# A minibinder against a 2-hydroxyacid dehydrogenase

The target is a D-isomer specific 2-hydroxyacid dehydrogenase NAD-binding domain-containing protein from Acetobacteraceae.

Target sequence: MVSIAVYVEDDADYFRLVKEAFAERAPDIDVVDWAAALRAPDRIDYALVWIPPIGDLARLSALRAVFSLSAGVDHIVARDPDWPAHLPLIRMAGEETGRLMADYLLWACISVIRGARGWALQQNERVWKRTVVTRSTSDCVVGIMGLGQLGRYAAGHLSRCGFVVQGWSRSPKVIEGVRTFDGAAGLEPFLAGTDILICLLPNTPETRNIINARVLRALRPGGAFINVGRGEHVVESDLLSALDDGVLSAAVLDVFQHEPLPVTSPLWVHPSVIVTPHIASQASVCARVDYLIGCIRRLQRGERPEQVFDISRGY

Starting binder, 68 residues: RKKRREDMTPEEQVADILERYSARLRALREATAAKPDPNSDASQDEYGKASMKIYRAQYREVKAVAEQ

Predicted structure:
Amino acid sequence: MVSIAVYVEDDADYFRLVKEAFAERAPDIDVVDWAAALRAPDRIDYALVWIPPIGDLARLSALRAVFSLSAGVDHIVARDPDWPAHLPLIRMAGEETGRLMADYLLWACISVIRGARGWALQQNERVWKRTVVTRSTSDCVVGIMGLGQLGRYAAGHLSRCGFVVQGWSRSPKVIEGVRTFDGAAGLEPFLAGTDILICLLPNTPETRNIINARVLRALRPGGAFINVGRGEHVVESDLLSALDDGVLSAAVLDVFQHEPLPVTSPLWVHPSVIVTPHIASQASVCARVDYLIGCIRRLQRGERPEQVFDISRGY
Amino acid sequence: RKKRREDMTPEEQVADILERYSARLRALREATAAKPDPNSDASQDEYGKASMKIYRAQYREVKAVAEQ
Repeated sequence: MVSIAVYVEDDADYFRLVKEAFAERAPDIDVVDWAAALRAPDRIDYALVWIPPIGDLARLSALRAVFSLSAGVDHIVARDPDWPAHLPLIRMAGEETGRLMADYLLWACISVIRGARGWALQQNERVWKRTVVTRSTSDCVVGIMGLGQLGRYAAGHLSRCGFVVQGWSRSPKVIEGVRTFDGAAGLEPFLAGTDILICLLPNTPETRNIINARVLRALRPGGAFINVGRGEHVVESDLLSALDDGVLSAAVLDVFQHEPLPVTSPLWVHPSVIVTPHIASQASVCARVDYLIGCIRRLQRGERPEQVFDISRGY
Repeated sequence: RKKRREDMTPEEQVADILERYSARLRALREATAAKPDPNSDASQDEYGKASMKIYRAQYREVKAVAEQ
């Protein structure tokens, strides 16, 4: 019997939901809680983890692969120096994950151009003040930093809705219908043409603090920023300064330096900021389990899943 | 029950700020309702502008706590 151990920090119910979904979909796969896995580490074939305890993955001596609950793997590779780097580390993906991220980004971009934050404040106060909206999707250039699977999917989705989309990545990419820029030399011309900047970058030492005052102030005047990467991408004081100075007109933030966002954070109450609690691409438990089963079946056949972390690339 | 600001935790300071600005928004709503023509475009425009100023002021006070 194939076994998968599950650890999800701060979500005691998540294990139960995963176990139920596997029992319905692949009853030949035994779902093991983390404490039981550590008591029998030589019997555990796979692990599904979100912020696992440092050192615990290395203790699971029979592991064949590790699954990240998220598309990002920084919660494993950046936190645990002993993570089993010789094993496949598989990022969360699948059609529902991509679709949900693309839908979130469309909603965020529309929310920016329609002033959704301001309308919510007016509704709370029962204010009937009409504000003229003069922009449509075709009037806005969306710049996507990060052209991995999610970035490419989002670019296509936003383009079909009428946005002009351009992209930036560290290495050159070719994407039909999207103007692309790459590397340090490509960053400034990319920013200069961008109205709404989306961060979809992996979290690496090279991308930390990349969204800083220089980047934000290089956008077209009155630009906006959307973060669905990680909080570590953003110099928060620079973001607040750009909003306060009117350089940025809006921000939509799904990720933060500290999560949960502290109740004392001014981001909660900034009248041009929309906050969401790290849910941009949170697929259902069932969709995630279907994806995991597909990956496990490929591994059982000696095949490699598509979304394996590349240690030489860092993502 | 109400502490001096310097004796409050940051969490208590933010809660106090939110409460005070909620009271200001209520007072603004009551003042607008008391006008001769509260539902007119002019009155609603003034109300919307004034309420947004209150939200901005609230943000600035919370930011000042965060910067301590």

Every structure here is predicted, and every judgment of binding is drawn from those predictions rather than from measurement.

## The second helix along the target

Trial 1 changes the binder's Lys63 to Leu and Ala66 to Val. Both original residues sit in the second helix against the target's Pro266, and Lys63 forms a salt bridge with target Asp244. The variant ranks lower than its parent, the best design so far, and is dropped. Both new side chains still meet Pro266, and Val66 adds target Thr264, but the extra packing probably cannot repay the lost charge pair.

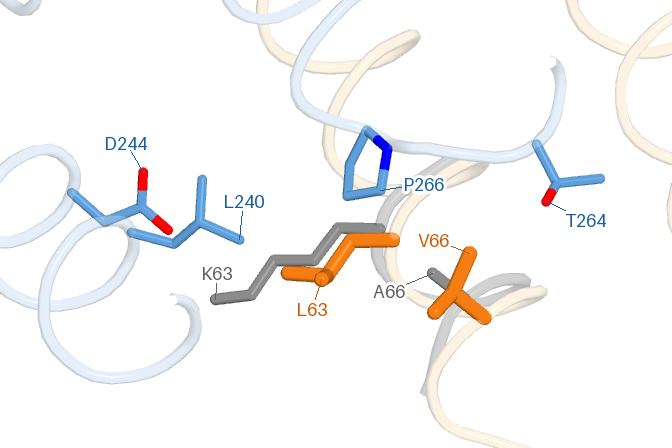
Lys63 to Leu and Ala66 to Val, with old side chains in gray, new ones in orange, and target Leu240, Asp244, Thr264 and Pro266 in blue. Throughout, dashed lines are the polar contacts of just the one model drawn; a bond that most other predictions lack is treated as absent in the text.

Trial 2 makes three substitutions: Tyr47 to Met, Tyr55 to Glu and Val62 to Lys. Tyr47 hydrogen-bonds to the backbone of target Glu125, Tyr55 rests on target Leu121 while bonding to Asn124 and Glu125, and Val62 covers target Pro266 and Val269. The result scores far below the parent. No reliable bound arrangement emerges, so contacts cannot be read, but placing charges beside an acid and on a nonpolar patch is a plausible cause.

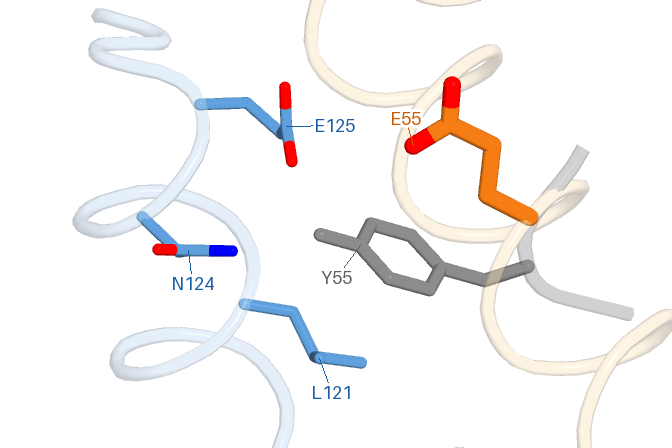
Tyr55 to Glu, superimposed on the parent's pose beside target Leu121, Asn124 and Glu125.

In trial 3, the substitutions are Asp41 to Glu and Ser43 to Thr. Asp41 pairs with target Arg130, whereas Ser43 has no lasting partner on the target. This design ranks better and becomes the parent. Neither new residue holds a steady target contact, and the binder's Tyr55 loses its hydrogen bond to target Asn124, so the contacts do not explain the gain.

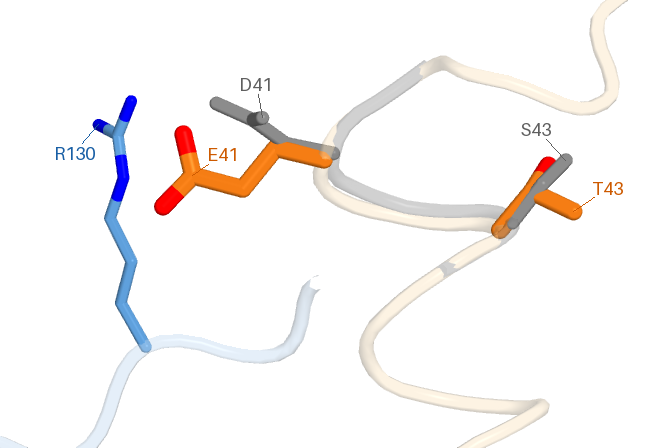
Asp41 to Glu and Ser43 to Thr, shown with target Arg130.

Trial 4 changes Val14 to Tyr and Tyr59 to Leu. Val14, in the first helix, touches target Thr264. Tyr59 lies among the target's Leu240, Asp244, Pro266, Val269, His270 and Pro271, and hydrogen-bonds to Asp244. The pair is predicted to diminish binding greatly, and the binder can no longer be placed with confidence. Leucine lacks tyrosine's reach and hydroxyl, although added bulk at position 14 may also matter.

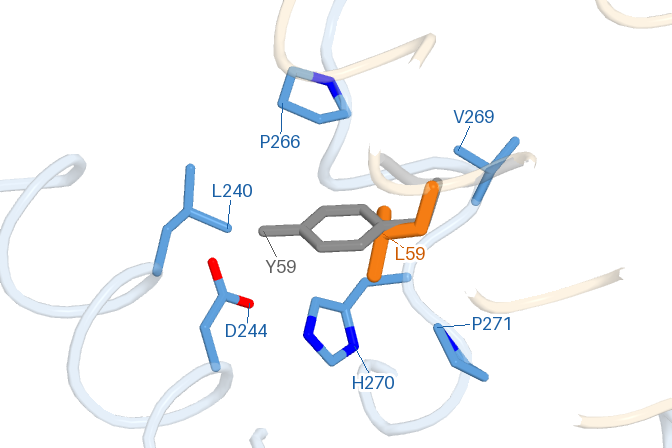
Tyr59 to Leu, overlaid on the parent's pose among target Leu240, Asp244, Pro266 and His270.

## Around the target's Glu125 and Trp128

Trial 5 combines Leu25 to Arg, Gln44 to Phe and Lys63 to Tyr. In the parent, Leu25 leans from the first helix onto target Glu125, Gln44 lies against target Trp128 and bonds to its backbone, and Lys63 pairs with target Asp244. Together the substitutions are expected to hurt. Arg25 gains a salt bridge to Glu125, Phe44 meets target Val127 and Trp128, and Tyr63 meets target Leu240 and Pro266. Losing the backbone hydrogen bond and the Asp244 bridge may outweigh these additions.

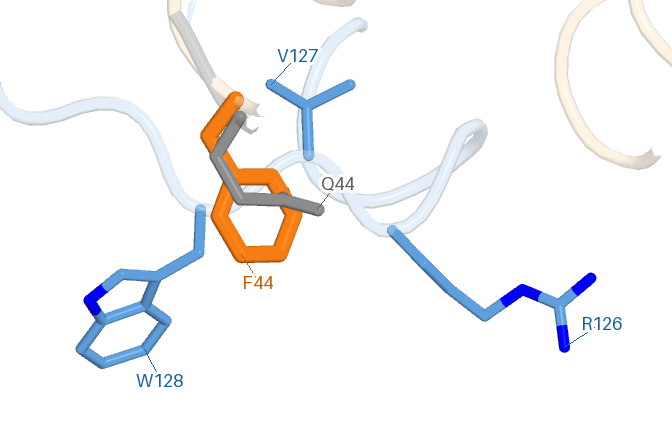
Gln44 to Phe beside target Arg126, Val127 and Trp128.

Trial 6 changes Glu11 to Thr, Gln44 to Glu and Ser51 to Leu. Glu11 rests on target Thr264, Gln44 holds the target's Trp128 backbone, and Ser51 only grazes target Val127. The variant ranks worse than the parent. Glu44 trades its backbone bond for a salt bridge with target Arg130, Leu51 reaches target Gln122, Glu125 and Val127, and Thr11 nearly loses touch. A carboxylate cannot donate a hydrogen bond as an amide can, which may contribute, but the effects are not separable.

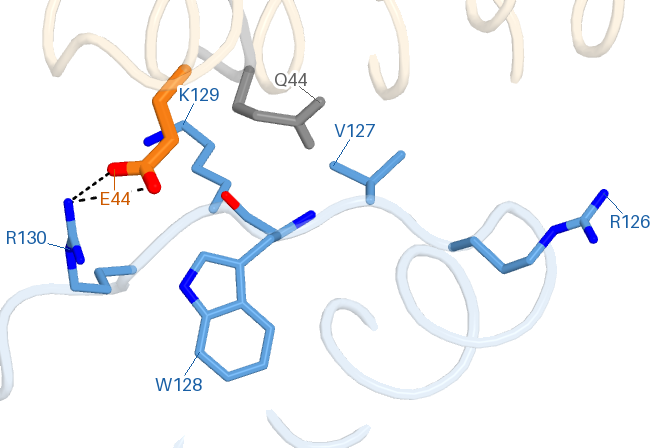
Gln44 to Glu against the target loop from Arg126 to Arg130.

Trial 7 alters the middle of the second helix, with Met52 to Phe and Tyr55 to Val. Met52 spans target Leu121 and Pro271, while Tyr55 lies against target Leu121 and Glu125 and hydrogen-bonds to the latter. This design ranks far lower. Phe52 retains only Pro271, and Val55 touches Leu121 and Pro271 but no longer Glu125. Valine is probably too short and too nonpolar to replace the tyrosine, though Phe52 may share the blame.

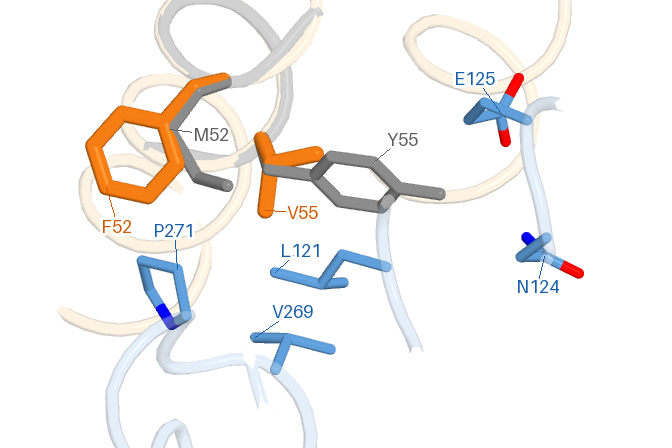
Tyr55 to Val and Met52 to Phe near target Leu121, Glu125 and Pro271.

Trial 8 introduces Asp45 to Glu, Tyr47 to Trp and Lys63 to Ala. Asp45 and Lys63 form salt bridges with target Lys129 and Asp244, respectively, and Tyr47 bonds to the target's Glu125 backbone while touching Val127. The combination scores below the parent. Trp47 settles against target Gln122 and Val127, but both bridges and the hydrogen bond disappear. As in trials 1 and 5, packing seems a poor exchange for matched polar groups.

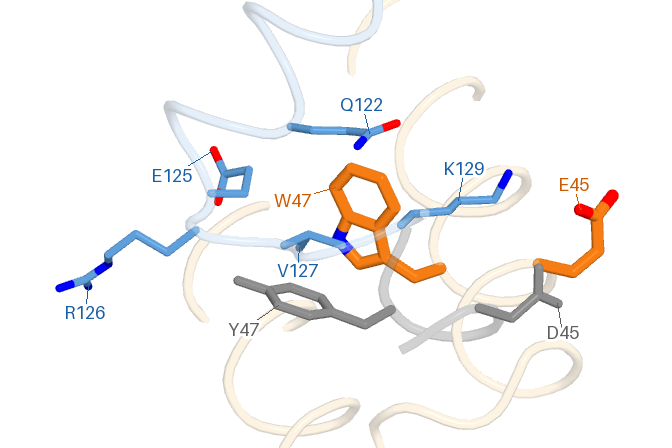
Tyr47 to Trp and Asp45 to Glu with target Gln122, Glu125, Val127 and Lys129.

## The Asp244 pocket and the Lys129 loop

Trial 9 changes Gln44 to His, Tyr59 to Arg and Ala66 to Ser. The original residues contact, in turn, the target's Trp128, its pocket around Asp244, and its Pro266. The variant ranks far worse, and its position on the target is uncertain. Arginine could in principle pair with Asp244, but its flexible, charged chain may suit the pocket's nonpolar walls less well than an aromatic ring does.

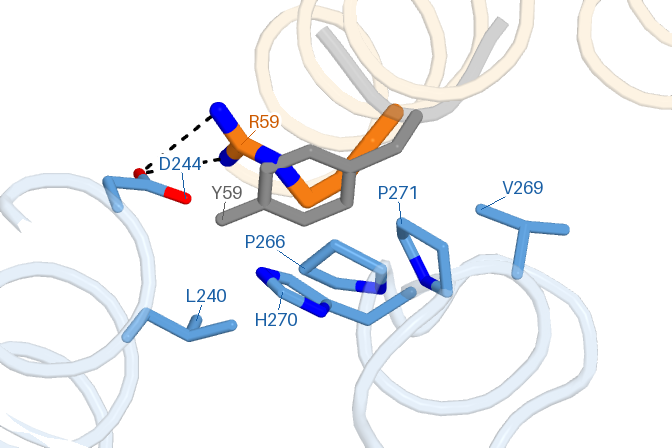
Tyr59 to Arg among target Leu240, Asp244, Val269 and His270.

Trial 10 replaces three binder lysines: Lys35 to Leu, Lys49 to Glu and Lys53 to Ala. Lys49 lies against target Lys129, while Lys35, in a loop, and Lys53 make no persistent target contact. The set is predicted to boost binding, and all three substitutions pass into the parent. Glu49 now forms a salt bridge with Lys129, as the binder's Asp45 gives up its own. Turning a like-charged pair into an attractive one is the likeliest reason, although Leu35 and Ala53 could act through the binder's fold.

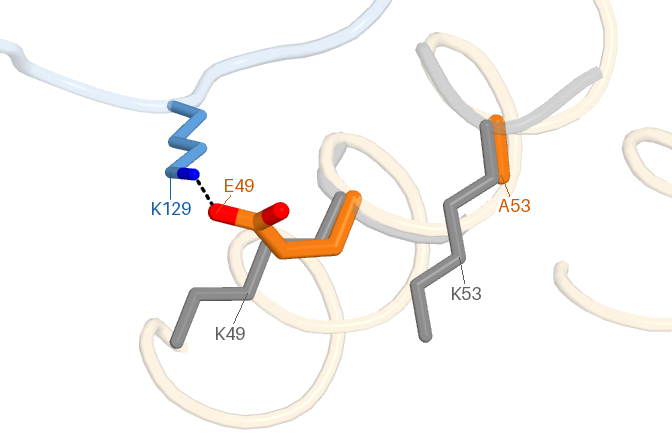
Lys49 to Glu and Lys53 to Ala, shown with target Lys129.

In trial 11, Val14 to Ile accompanies Tyr59 to His. Val14 touches target Thr264, and Tyr59 fills the Asp244 pocket. The design scores far below the new parent. Ile14 keeps its contact and His59 still hydrogen-bonds to Asp244, but the smaller ring no longer reaches target Leu240 or Val269. This suggests that the hydrogen bond is insufficient without broad packing.

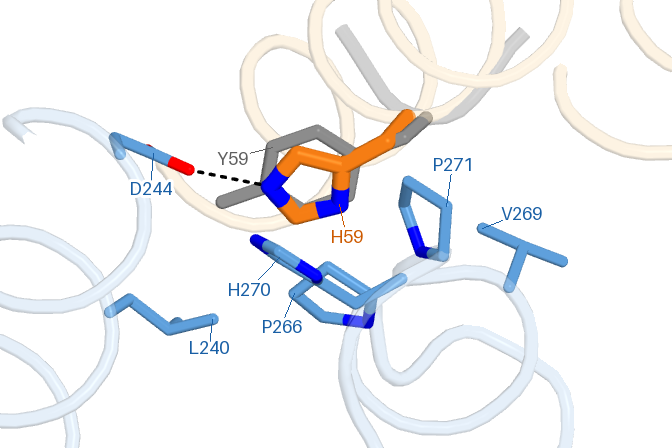
Tyr59 to His among target Leu240, Asp244, Pro266 and Val269.

Trial 12 changes Leu25 to Tyr and Gln44 to His, at positions that meet target Glu125 and Trp128. These substitutions are expected to hurt considerably. Yet Tyr25 still touches Glu125, and His44 preserves the bond to the Trp128 backbone while adding target Val127. The binder's Glu41 and Tyr55 even gain polar links to target Arg130 and Asn124. Nothing in these contacts accounts for the drop, and keeping the backbone bond evidently does not guarantee a good rank.

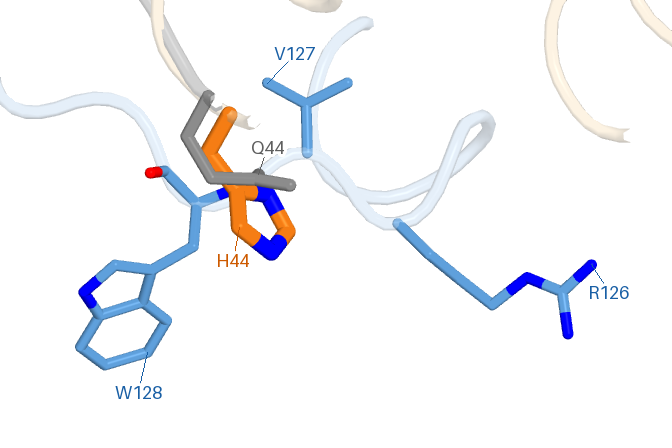
Gln44 to His beside target Arg126, Val127 and Trp128.

## From Val127 across to Pro266

Trial 13 makes the substitutions Thr32 to Val, Ser51 to Val and Ile54 to Leu. Ser51 just brushes target Glu125 and Val127, and the other two have no regular contact with the target. The variant ranks higher, so all three are carried forward. Val51 now packs against both target residues, while Val32 and Leu54 remain outside the interface. A compact nonpolar group may fill a small gap here. The larger leucine of trial 6 came with a lower rank, but neither trial isolates position 51.

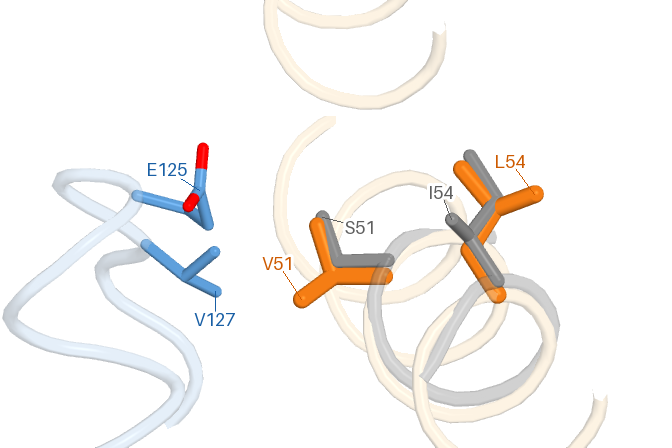
Ser51 to Val and Ile54 to Leu, shown with target Glu125 and Val127.

Trial 14 changes Tyr55 to Val and Tyr59 to Asn. Each tyrosine combines nonpolar packing with a hydrogen bond to a target acid, Glu125 for the first and Asp244 for the second. The result ranks far lower than the parent, with no dependable model of the complex. Shortening both side chains probably removes much of the surface that seats the helix.

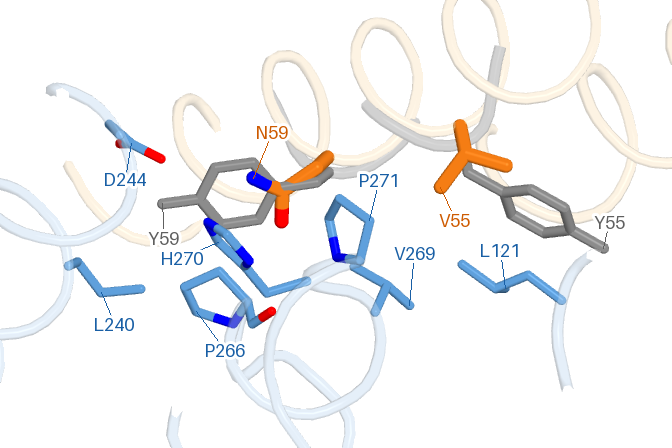
Tyr59 to Asn and Tyr55 to Val near target Leu121, Asp244, Val269 and Pro271.

Trial 15 brings together Pro10 to Glu, Tyr55 to Asn and Ala66 to Val. Pro10 skims target Thr264, Tyr55 engages target Leu121 and Glu125, and Ala66 sits on target Pro266. The changes are predicted to diminish binding sharply. Glu10 gains a hydrogen bond to Thr264 and Val66 also reaches that residue, but Asn55 touches only target Leu121 and Pro271. Like valine in trial 7, it misses Glu125, suggesting that polarity cannot make up for lost length.

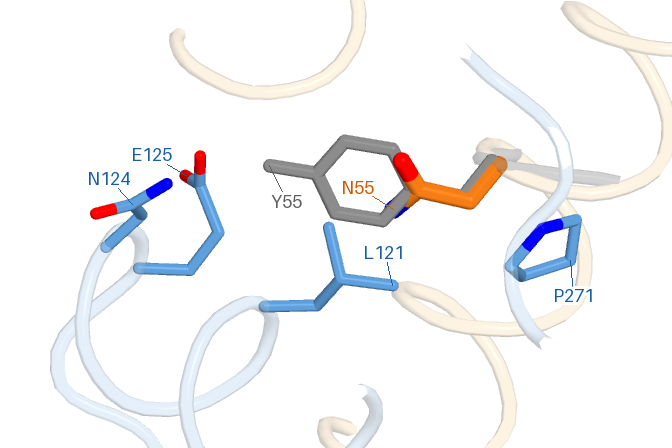
Tyr55 to Asn with target Leu121, Asn124, Glu125 and Pro271.

In trial 16, the substitutions are Asp45 to Asn, Val51 to Ser and Tyr59 to Phe. Asp45 by now has only a glancing contact with target Lys129, Val51 rests on target Glu125 and Val127, and Tyr59 bonds to Asp244 within the target pocket. This design ranks far worse. Phe59 retains most of the packing but loses the hydrogen bond, and Ser51 hardly reaches Val127. Either loss may be responsible, and a new salt bridge from the binder's Arg60 to Asp244 does not compensate.

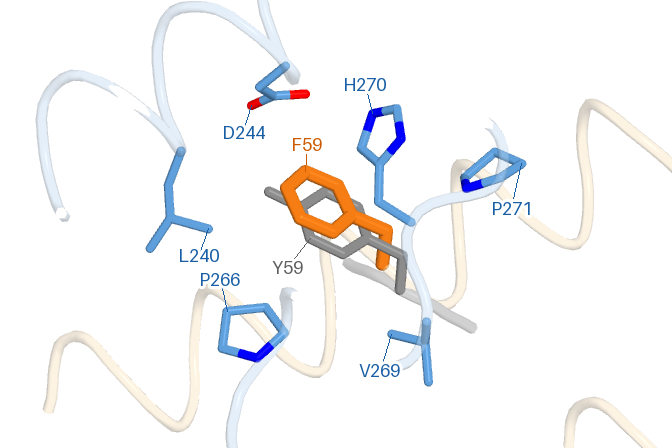
Tyr59 to Phe among target Leu240, Asp244, Pro266 and His270.

Trial 17 changes Val14 to Leu, Leu18 to Phe and Tyr59 to Val. Val14 meets target Thor264, Leu18 lightly touches target Val269, and Tyr59 occupies the Asp244 pocket. The variant scores far below the parent. Leu14 adds target Val263 and Phe18 settles onto Val269, but Val59 keeps only target Val269 and His270. The binder's Glu11 and Ala66 also lose their contacts. More bulk on the first helix apparently cannot offset a largely vacated pocket.

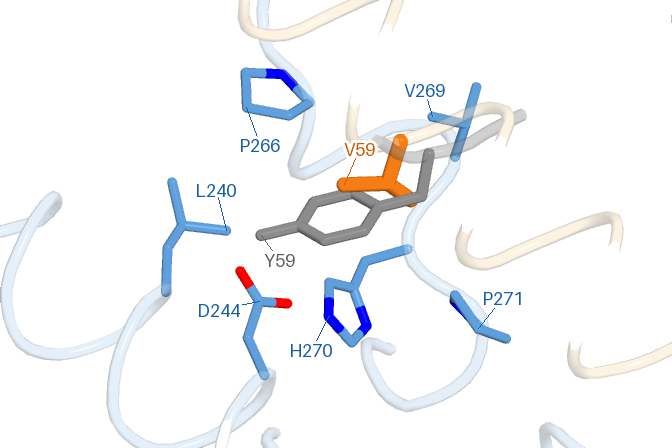
Tyr59 to Val among target Leu240, Asp244, Val269 and His270.

## The whole interface

The best design is that of trial 13, which ranks far higher than the starting binder and has a confidently predicted interface. It carries Asp41 to Glu and Ser43 to Thr from trial 3; Lys35 to Leu, Lys49 to Glu and Lys53 to Ala from trial 10; and Thr32 to Val, Ser51 to Val and Ile54 to Leu.

Final binder: RKKRREDMTPEEQVADILERYSARLRALREAVAALPDPNSEATQDEYGEAVMALYRAQYREVKAVAEQ

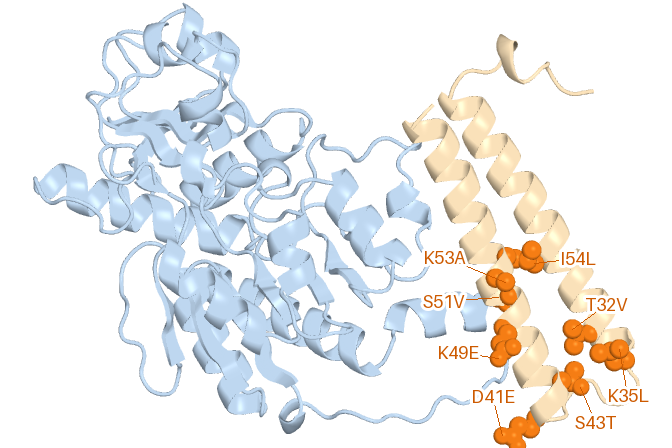
The final complex, with the target in pale blue, the binder in pale orange, and side chains that differ from the start as orange spheres.

The predictions favor a helix that presents two tyrosines. Binder position 59 appears to need both a broad ring for the target pocket and a hydroxyl for Asp244, since histidine keeps the bond with less packing and phenylalanine keeps most of the packing without the bond. Position 55 appears to need the reach to lie on target Leu121 while bonding to Glu125. Every variant lacking either tyrosine ranks far lower, though each also carries other substitutions.

Around these anchors, the favored design matches charges, with the binder's Glu49 facing target Lys129, Lys63 facing Asp244, and the untested Arg29 facing Glu125. Its Gln44 and Tyr47 hydrogen-bond to the target backbone, while Val14, Leu25, Val51, Met52, Val62 and Ala66 provide nonpolar packing. The predictions argue against shortening the tyrosines, exchanging the Lys63 salt bridge for packing alone, or counting on added contacts at the rim to replace those lost at the center.